Side-chain swaps in a nanobody against an unannotated Actinomycetales protein

The target is an unannotated protein from an Actinomycetales bacterium, possibly one domain of it.

Target: MAKAYEISVWKPHVGKRADFMKNWDEIAKIFKEIGVSDIKILEGVAGKDVGHIVIIQTFKNLTDNGKINDAIGENAKVKAWMKKHAKDDFATMISHDLYADA

Starting nanobody, numbered sequentially along the chain: QVQLQESGGGLVQAGGSLRLSCAASGRTGSIYAMAWFRQTPGKEREFVAAIDWDDGSTLYADSVKGRLTISRGNAKNTVSLQMNVLKPDDTAVYYCAAKSYGNFGLFAYWGQGTQVTVSS

Computed backbone of the complex, before any changes:
């Protein structure tokens, strides 16, 4: 079955890049515990995403993507983390897309 | 995705009241929190209030406690902001925002905003 990739692109607010990266580091650990196969974080160095942060979450396949996203929404650690960070506004989401191996 | 539409803004005298509403449409089943932010020209967006979609708990900025109340609206997938004892400093564009799963704890969906103007 083809691997699935959930890709989001974020533009940090002025002065908020470090806060965004800290939050990512914390929540990514929880997502990996739940079953996200891999999470990569990239910085755009040239082209349309210069200065943007690109996050790539990898899943075993599209079914796994659906199962893990449902588990994330029910997870007590995720819910507690989200409440702790309820007012955070560190970046604008430019895009959020789902891909699979061709 | 999720689309958000604010309503209820307008001009009001100091001490007056307004109620803002925000309707969510699209893939709303993934929403776990909604919030209001506000922004004046030349300043960063400021958090106002949030409501957890799971348990209904609320969070407020210190500057608005006791005057503004966030609640779920009567219509499905809506949130309201009741604004009382308004001050000129409350003048801003008010934005509705929503979080969904996988947005890394950030508000990914935003409305276009509704203007609130409080005259002295």
């Amino acid at each position: 079955m083809a691997k699935a990739y959930e890709i989001s692109v974020w533009k940090p607010h002025v002065g908020k890049r470090a806060d965004f990266m800290k939050n990512w580091d914390e929540i990514a650990k929880i997502f990996k515990e739940i079953g996200v196969s891999d999470i990569k974080i990239l910085e755009g160095v040239a082209g349309k995403d210069v200065g943007h942060i690109v996050i790539i979450q990898t899943f075993k396949n599209l079914t796994d993507n659906g199962k893990i996203n449902d588990a994330i929404g029910e997870n007590a650690k995720v819910k507690a983390w989200m409440k702790k960070h309820a007012k955070d506004d560190f970046a604008t989401m430019i895009s959020h897309d789902l891909y699979a191996d061709a | 995705q999720v689309q958000l539409q604010e309503s209820g803004g307008g001009l009001v005298q100091a001490g007056g009241s307004l109620r803002l509403s925000c309707a969510a449409s699209g893939r709303t089943g993934s929403i776990y929190a909604m919030a209001w932010f506000r922004q004046t020209p030349g300043k960063e967006r400021e958090f106002v209030a949030a409501i957890d979609w799971d348990d209904g708990s609320t969070l407020y900025a210190d500057s608005v406690k006791g005057r503004l109340t966030i609640s779920r609206g009567n219509a499905k997938n809506t949130v309201s902001l009741q604004m009382n004892v308004l001050k000129p400093d409350d003048t801003a564009v008010y934005y509705c925002a929503a979080k969904s799963y996988g947005n890394f704890g950030l508000f990914a969906y935003w409305g276009q905003g509704t203007q609130v103007t409080v005259s002295s």

No binder here has been made or tested; all structures and binding effects are predicted.

The binder's Asn103, in CDR3, grazes target Trp10, Met93 and His96. Does a variant with glycine in its place bind better or worse than the starting design?

Prediction: Worse; binding drops, and the start remains the running best. Glycine keeps only a faint contact with Trp10. Removing the side chain may also loosen the loop.

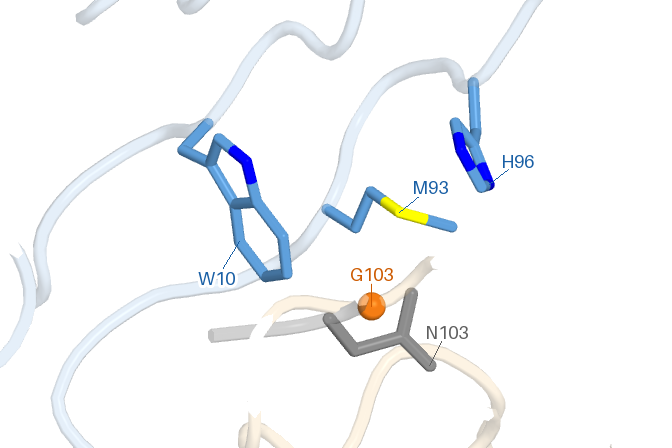
Glycine in place of Asn103, with the old side chain gray, the new residue orange, and target Trp10, Met93 and His96 blue. Dashes in these pictures mark polar contacts in a single prediction; only those that persist from model to model count as bonds in the text.

Any binding penalty from phenylalanine in place of Tyr32, a CDR1 residue resting on target Met82?

Prediction: None, and no bonus either, so tyrosine stays. The new ring lies against target Lys79 and Met82, suggesting that the hydroxyl adds little in this design.

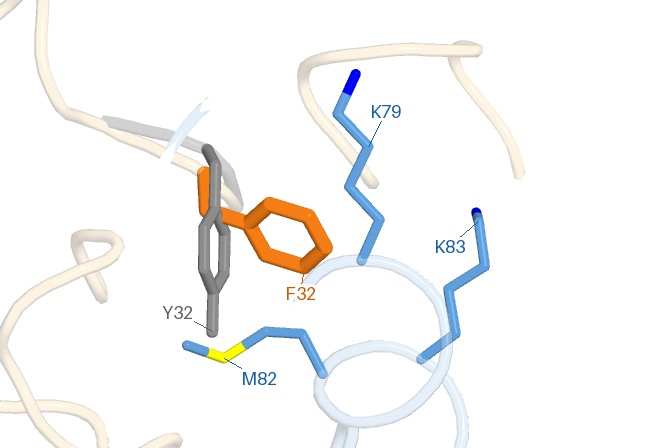
Phenylalanine in place of Tyr32, with target Lys79, Met82 and Lys83.

In CDR3, Tyr109 leans on target Met93. Is threonine in its place positive, negative or null for affinity?

Prediction: Negative, most likely. Threonine makes no lasting contact and is probably too short to reach the methionine.

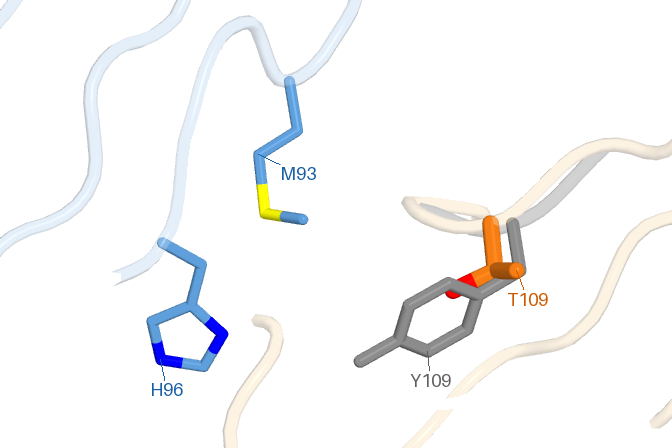
Threonine in place of Tyr109, with target Met93 and His96.

Does binding get better or worse with isoleucine in place of Asn103, which skims target Trp10, Met93 and His96?

Prediction: Worse. Isoleucine packs against Trp10 and His96, yet binding drops, perhaps because this position prefers a small polar group.

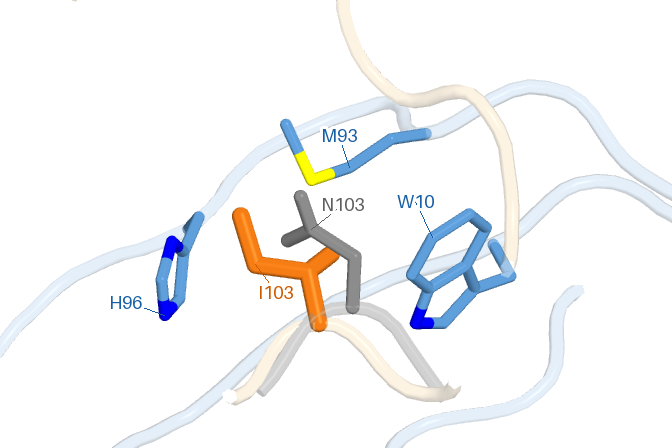
Isoleucine in place of Asn103, with target Trp10, Met93 and His96.

Any penalty from methionine in place of Phe107, a CDR3 residue just brushing target Ala86 and Asp88?

Prediction: None, but no bonus, so phenylalanine stays. Methionine settles on target Met93 and the binder shifts. Binder Lys99 moves its hydrogen bond from the backbone of target His85 to that of Asp88, among other gains and losses that may cancel.

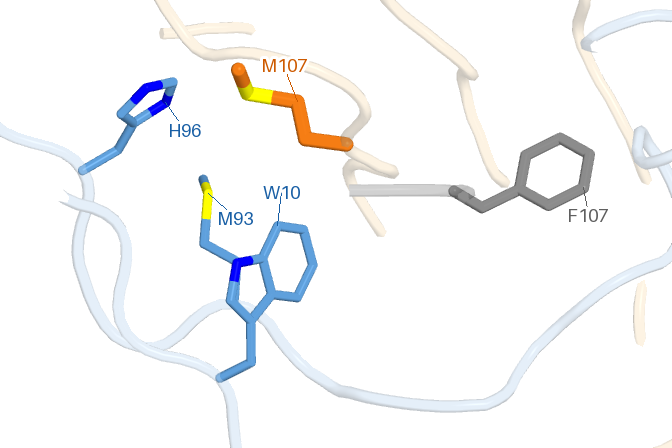
Methionine in place of Phe107, the old binder overlaid on the new pose, with target Trp10, Met93 and His96.

Phe104 of CDR3 nestles among target Trp10, Trp24, Ile27, Phe31, Ile55 and Gln57. How does proline in its place rate for affinity?

Prediction: Strongly negative, most likely. The variant cannot be placed reliably on the target. Proline probably leaves this largely hydrophobic pocket unfilled and may distort the loop.

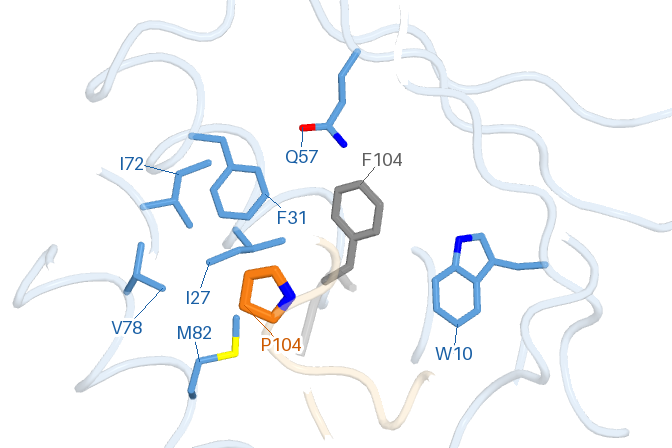
Proline in place of Phe104, overlaid on the earlier pose, with target residues including Trp10, Ile27 and Phe31.

Leu106 of CDR3 sits against target Trp10, Phe20, Asp88 and Phe90. Is binding better or worse with isoleucine in its place?

Prediction: Worse, and the binding mode becomes uncertain. The two residues are the same size, so branching nearer the backbone probably spoils the fit.

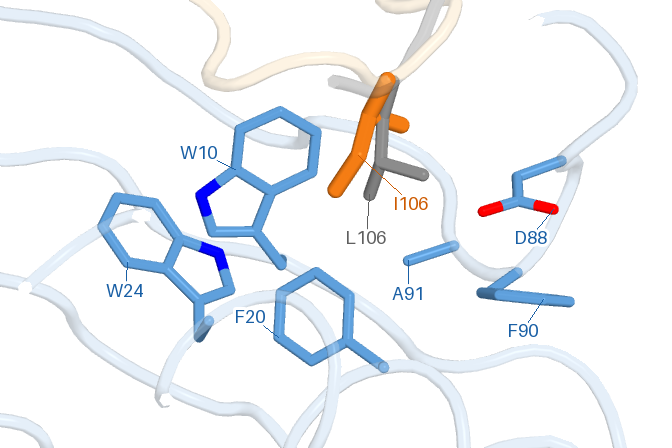
Isoleucine in place of Leu106, with target residues including Trp10, Phe20 and Phe90.

Any binding penalty from lysine in place of Asn103, given the asparagine's light contact with target Trp10, Met93 and His96?

Prediction: Yes, a penalty. Lysine presses against those residues and hydrogen-bonds to His96, so the contacts do not explain it. Confining a long, charged chain may cost more than it returns.

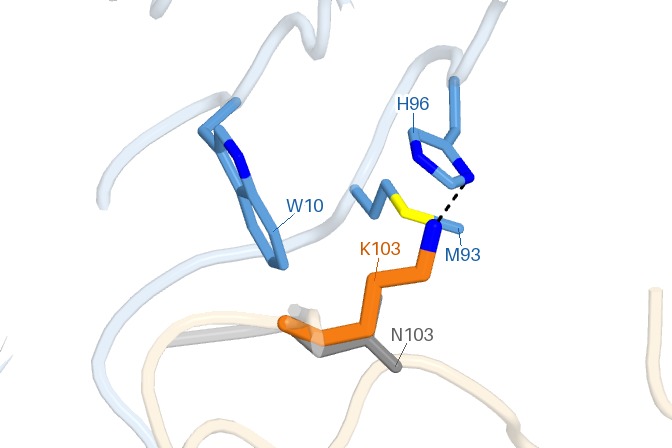
Lysine in place of Asn103, with target Trp10, Met93 and His96.

In CDR2, Asp52 forms a salt bridge with target Lys83. Is glycine in its place positive, negative or null?

Prediction: Negative, most likely. The bridge goes, as do the links from binder Asp54 to target Lys79 and from binder Ser57 to target Lys83. The aspartate may help organize this acidic loop against the lysines.

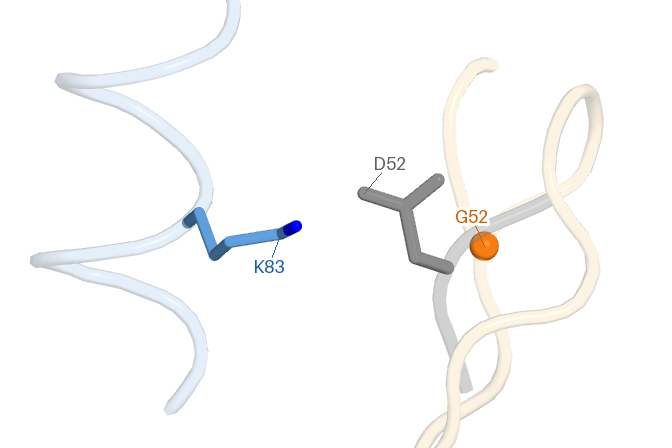
Glycine in place of Asp52, with target Lys83.

Tyr101 of CDR3 lies on target Ile72 and Gly73. Does a variant with phenylalanine in its place bind better or worse?

Prediction: Better; binding improves, and this becomes the running best. The ring keeps its contacts, while binder Tyr32 now meets target Lys79 and hydrogen-bonds to its backbone. The nonpolar patch plausibly prefers a ring without a hydroxyl.

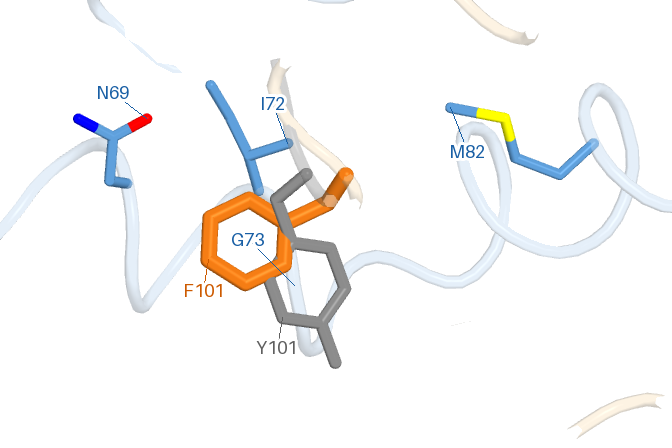
Phenylalanine in place of Tyr101, with target Asn69, Ile72, Gly73 and Met82.

Any penalty from isoleucine in place of Asp54, the CDR2 residue salt-bridged to target Lys79?

Prediction: Yes, a large one, and no dependable binding mode emerges. Isoleucine cannot pair with the lysine's charge, which likely helps anchor the loop.

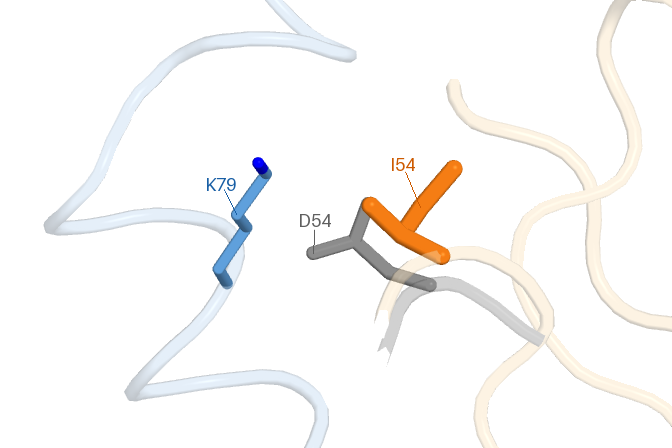
Isoleucine in place of Asp54, with target Lys79.

Gly102 of CDR3 has no consistent contact with the target. How does asparagine in its place rate for affinity?

Prediction: Positive, most likely, and the swap is carried forward. Asparagine hydrogen-bonds to target Glu6, Gln57 and Asn69 and rests on Phe31. Engaging these polar groups apparently outweighs the contacts that binder Tyr32 loses with target Lys79, and binder Phe101 with target Ile72.

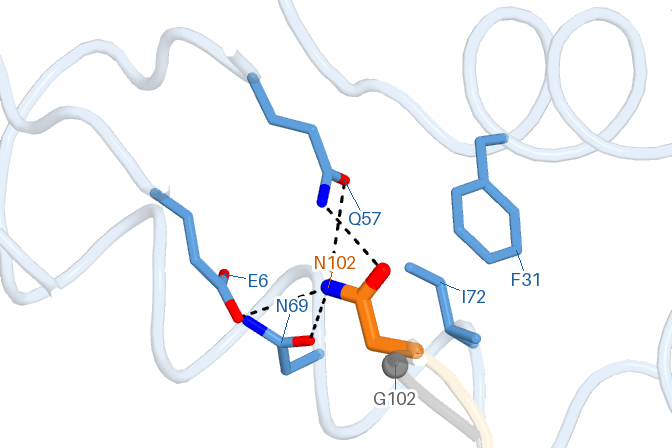
Asparagine in place of Gly102, with target Glu6, Phe31, Gln57 and Asn69.

Is binding better or worse with tyrosine in place of Phe107, which now grazes target Ala86, Asp88 and Ala91?

Prediction: Better, giving a new running best. Tyrosine lies against Ala86 and hydrogen-bonds to its backbone, so the hydroxyl probably secures a loose ring. Binder Tyr32 regains target Lys79, and binder Glu44 pairs with target Lys16, though binder Asp52 loses its salt bridge.

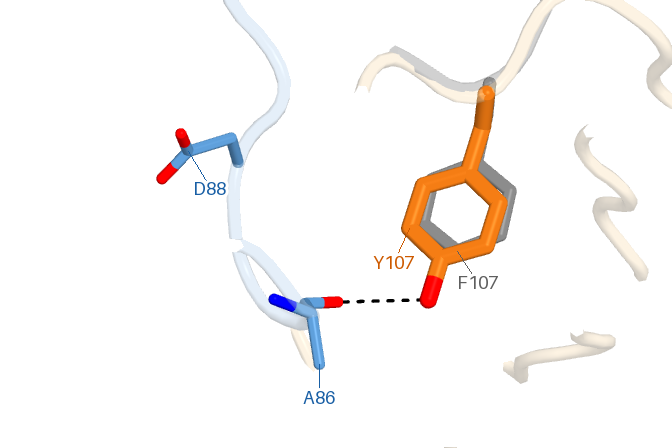
Tyrosine in place of Phe107, with target Ala86 and Asp88.

Any binding penalty from leucine in place of Tyr107, which is hydrogen-bonded to target Ala86?

Prediction: Yes, a heavy one. Leucine turns to target Met93, the binder shifts, and binder Tyr32 lets go of target Lys79. Leucine has neither ring nor hydroxyl, and losing the hold on Ala86 is a likely cause.

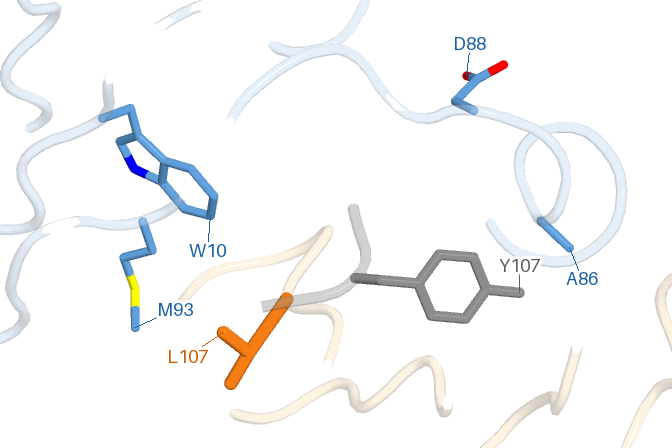
Leucine in place of Tyr107, with target Trp10, Ala86, Asp88 and Met93.

Ala108 of CDR3 abuts target Met93. Is arginine in its place positive, negative or null for affinity?

Prediction: Negative, most likely. Arginine keeps Met93 and hydrogen-bonds to target His96, but binder Tyr109 comes off Met93. The added bulk may displace neighbors.

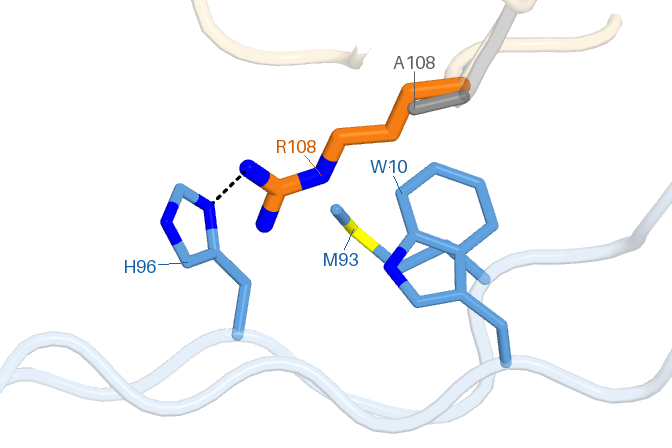
Arginine in place of Ala108, with target Trp10, Met93 and His96.

Ala50 of CDR2 scarcely reaches target Ala86. Is binding better or worse with threonine in its place?

Prediction: Neither; it is about the same, so alanine stays. Threonine also only brushes Ala86. Binder Asp52 recovers its salt bridge while some packing elsewhere lapses, perhaps an even trade.

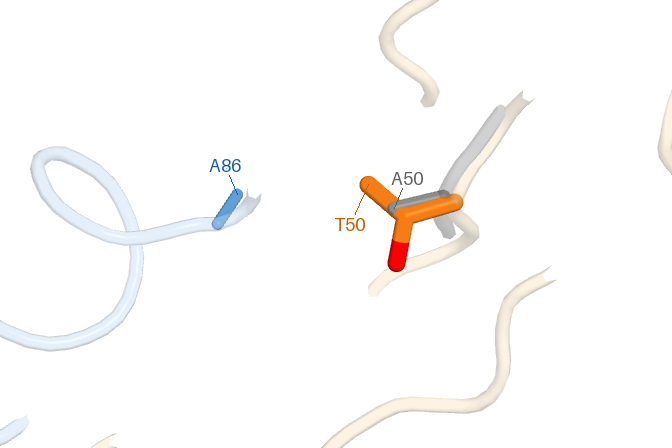
Threonine in place of Ala50, with target Ala86.

Any penalty from leucine in place of Ala108, next to target Met93?

Prediction: Yes, a large one. Leucine still meets Met93, but binder Asn102 loses target Glu6 and Phe31. As with arginine, a bigger side chain seems to disturb the seating of CDR3.

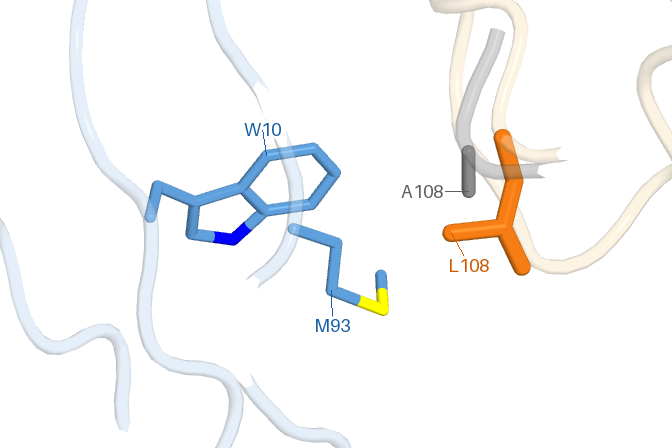
Leucine in place of Ala108, with target Trp10 and Met93.

Binder Asn103 still lightly touches target Trp10, Met93 and His96. How does threonine in its place rate for affinity?

Prediction: Null, most likely, so asparagine stays. Threonine rests on Trp10 and binder Asp52 regains its salt bridge, while binder Asn102 loses target Phe31, Gln57 and Asn69. A small, neutral, polar residue appears to be tolerated.

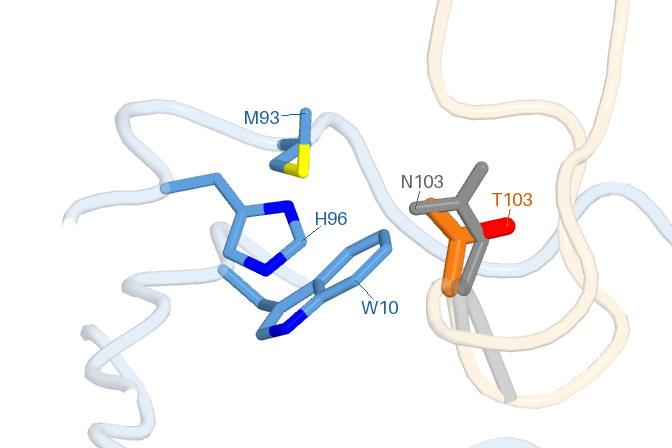
Threonine in place of Asn103, with target Trp10, Met93 and His96.

The overall best has phenylalanine in place of Tyr101, asparagine in place of Gly102 and tyrosine in place of Phe107. It is predicted to bind far better than the start, with a confidently modelled interface.

Final design: QVQLQESGGGLVQAGGSLRLSCAASGRTGSIYAMAWFRQTPGKEREFVAAIDWDDGSTLYADSVKGRLTISRGNAKNTVSLQMNVLKPDDTAVYYCAAKSFNNFGLYAYWGQGTQVTVSS

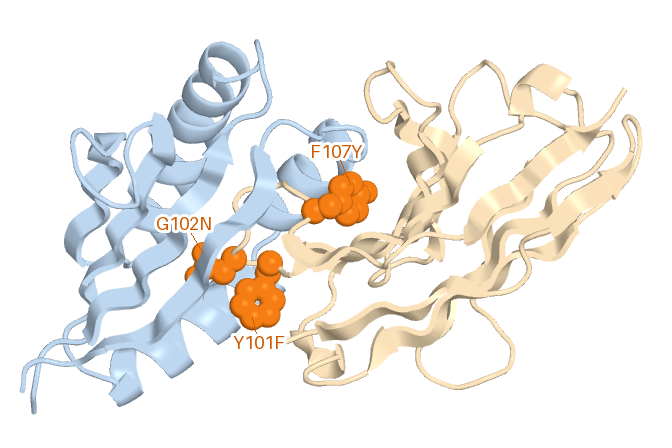
The final complex, with the target pale blue, the binder pale orange and the changed side chains as orange spheres.

Against this target, the predictions favor an interface built around CDR3. They call for Phe104 and Leu106 in the hydrophobic site around target Trp10, Phe101 on target Ile72 and Gly73, and Tyr109 on target Met93. They reward hydrogen bonds from Asn102 to target Glu6, Gln57 and Asn69, and from Tyr107 to the backbone of target Ala86. In CDR2 they favor keeping Asp52 and Asp54 in the acidic loop facing target Lys79 and Lys83. Framework contacts with target Lys16, Lys87 and Asp89 complete the modelled interface, though no swap probes them.

The predictions also favor a small polar residue at binder position 103 and alanine over bulkier residues at 108. They disfavor proline at 104, isoleucine at 106, leucine at 107 and threonine at 109. Extra contacts alone, as with lysine at 103 or arginine at 108, do not ensure better predicted binding.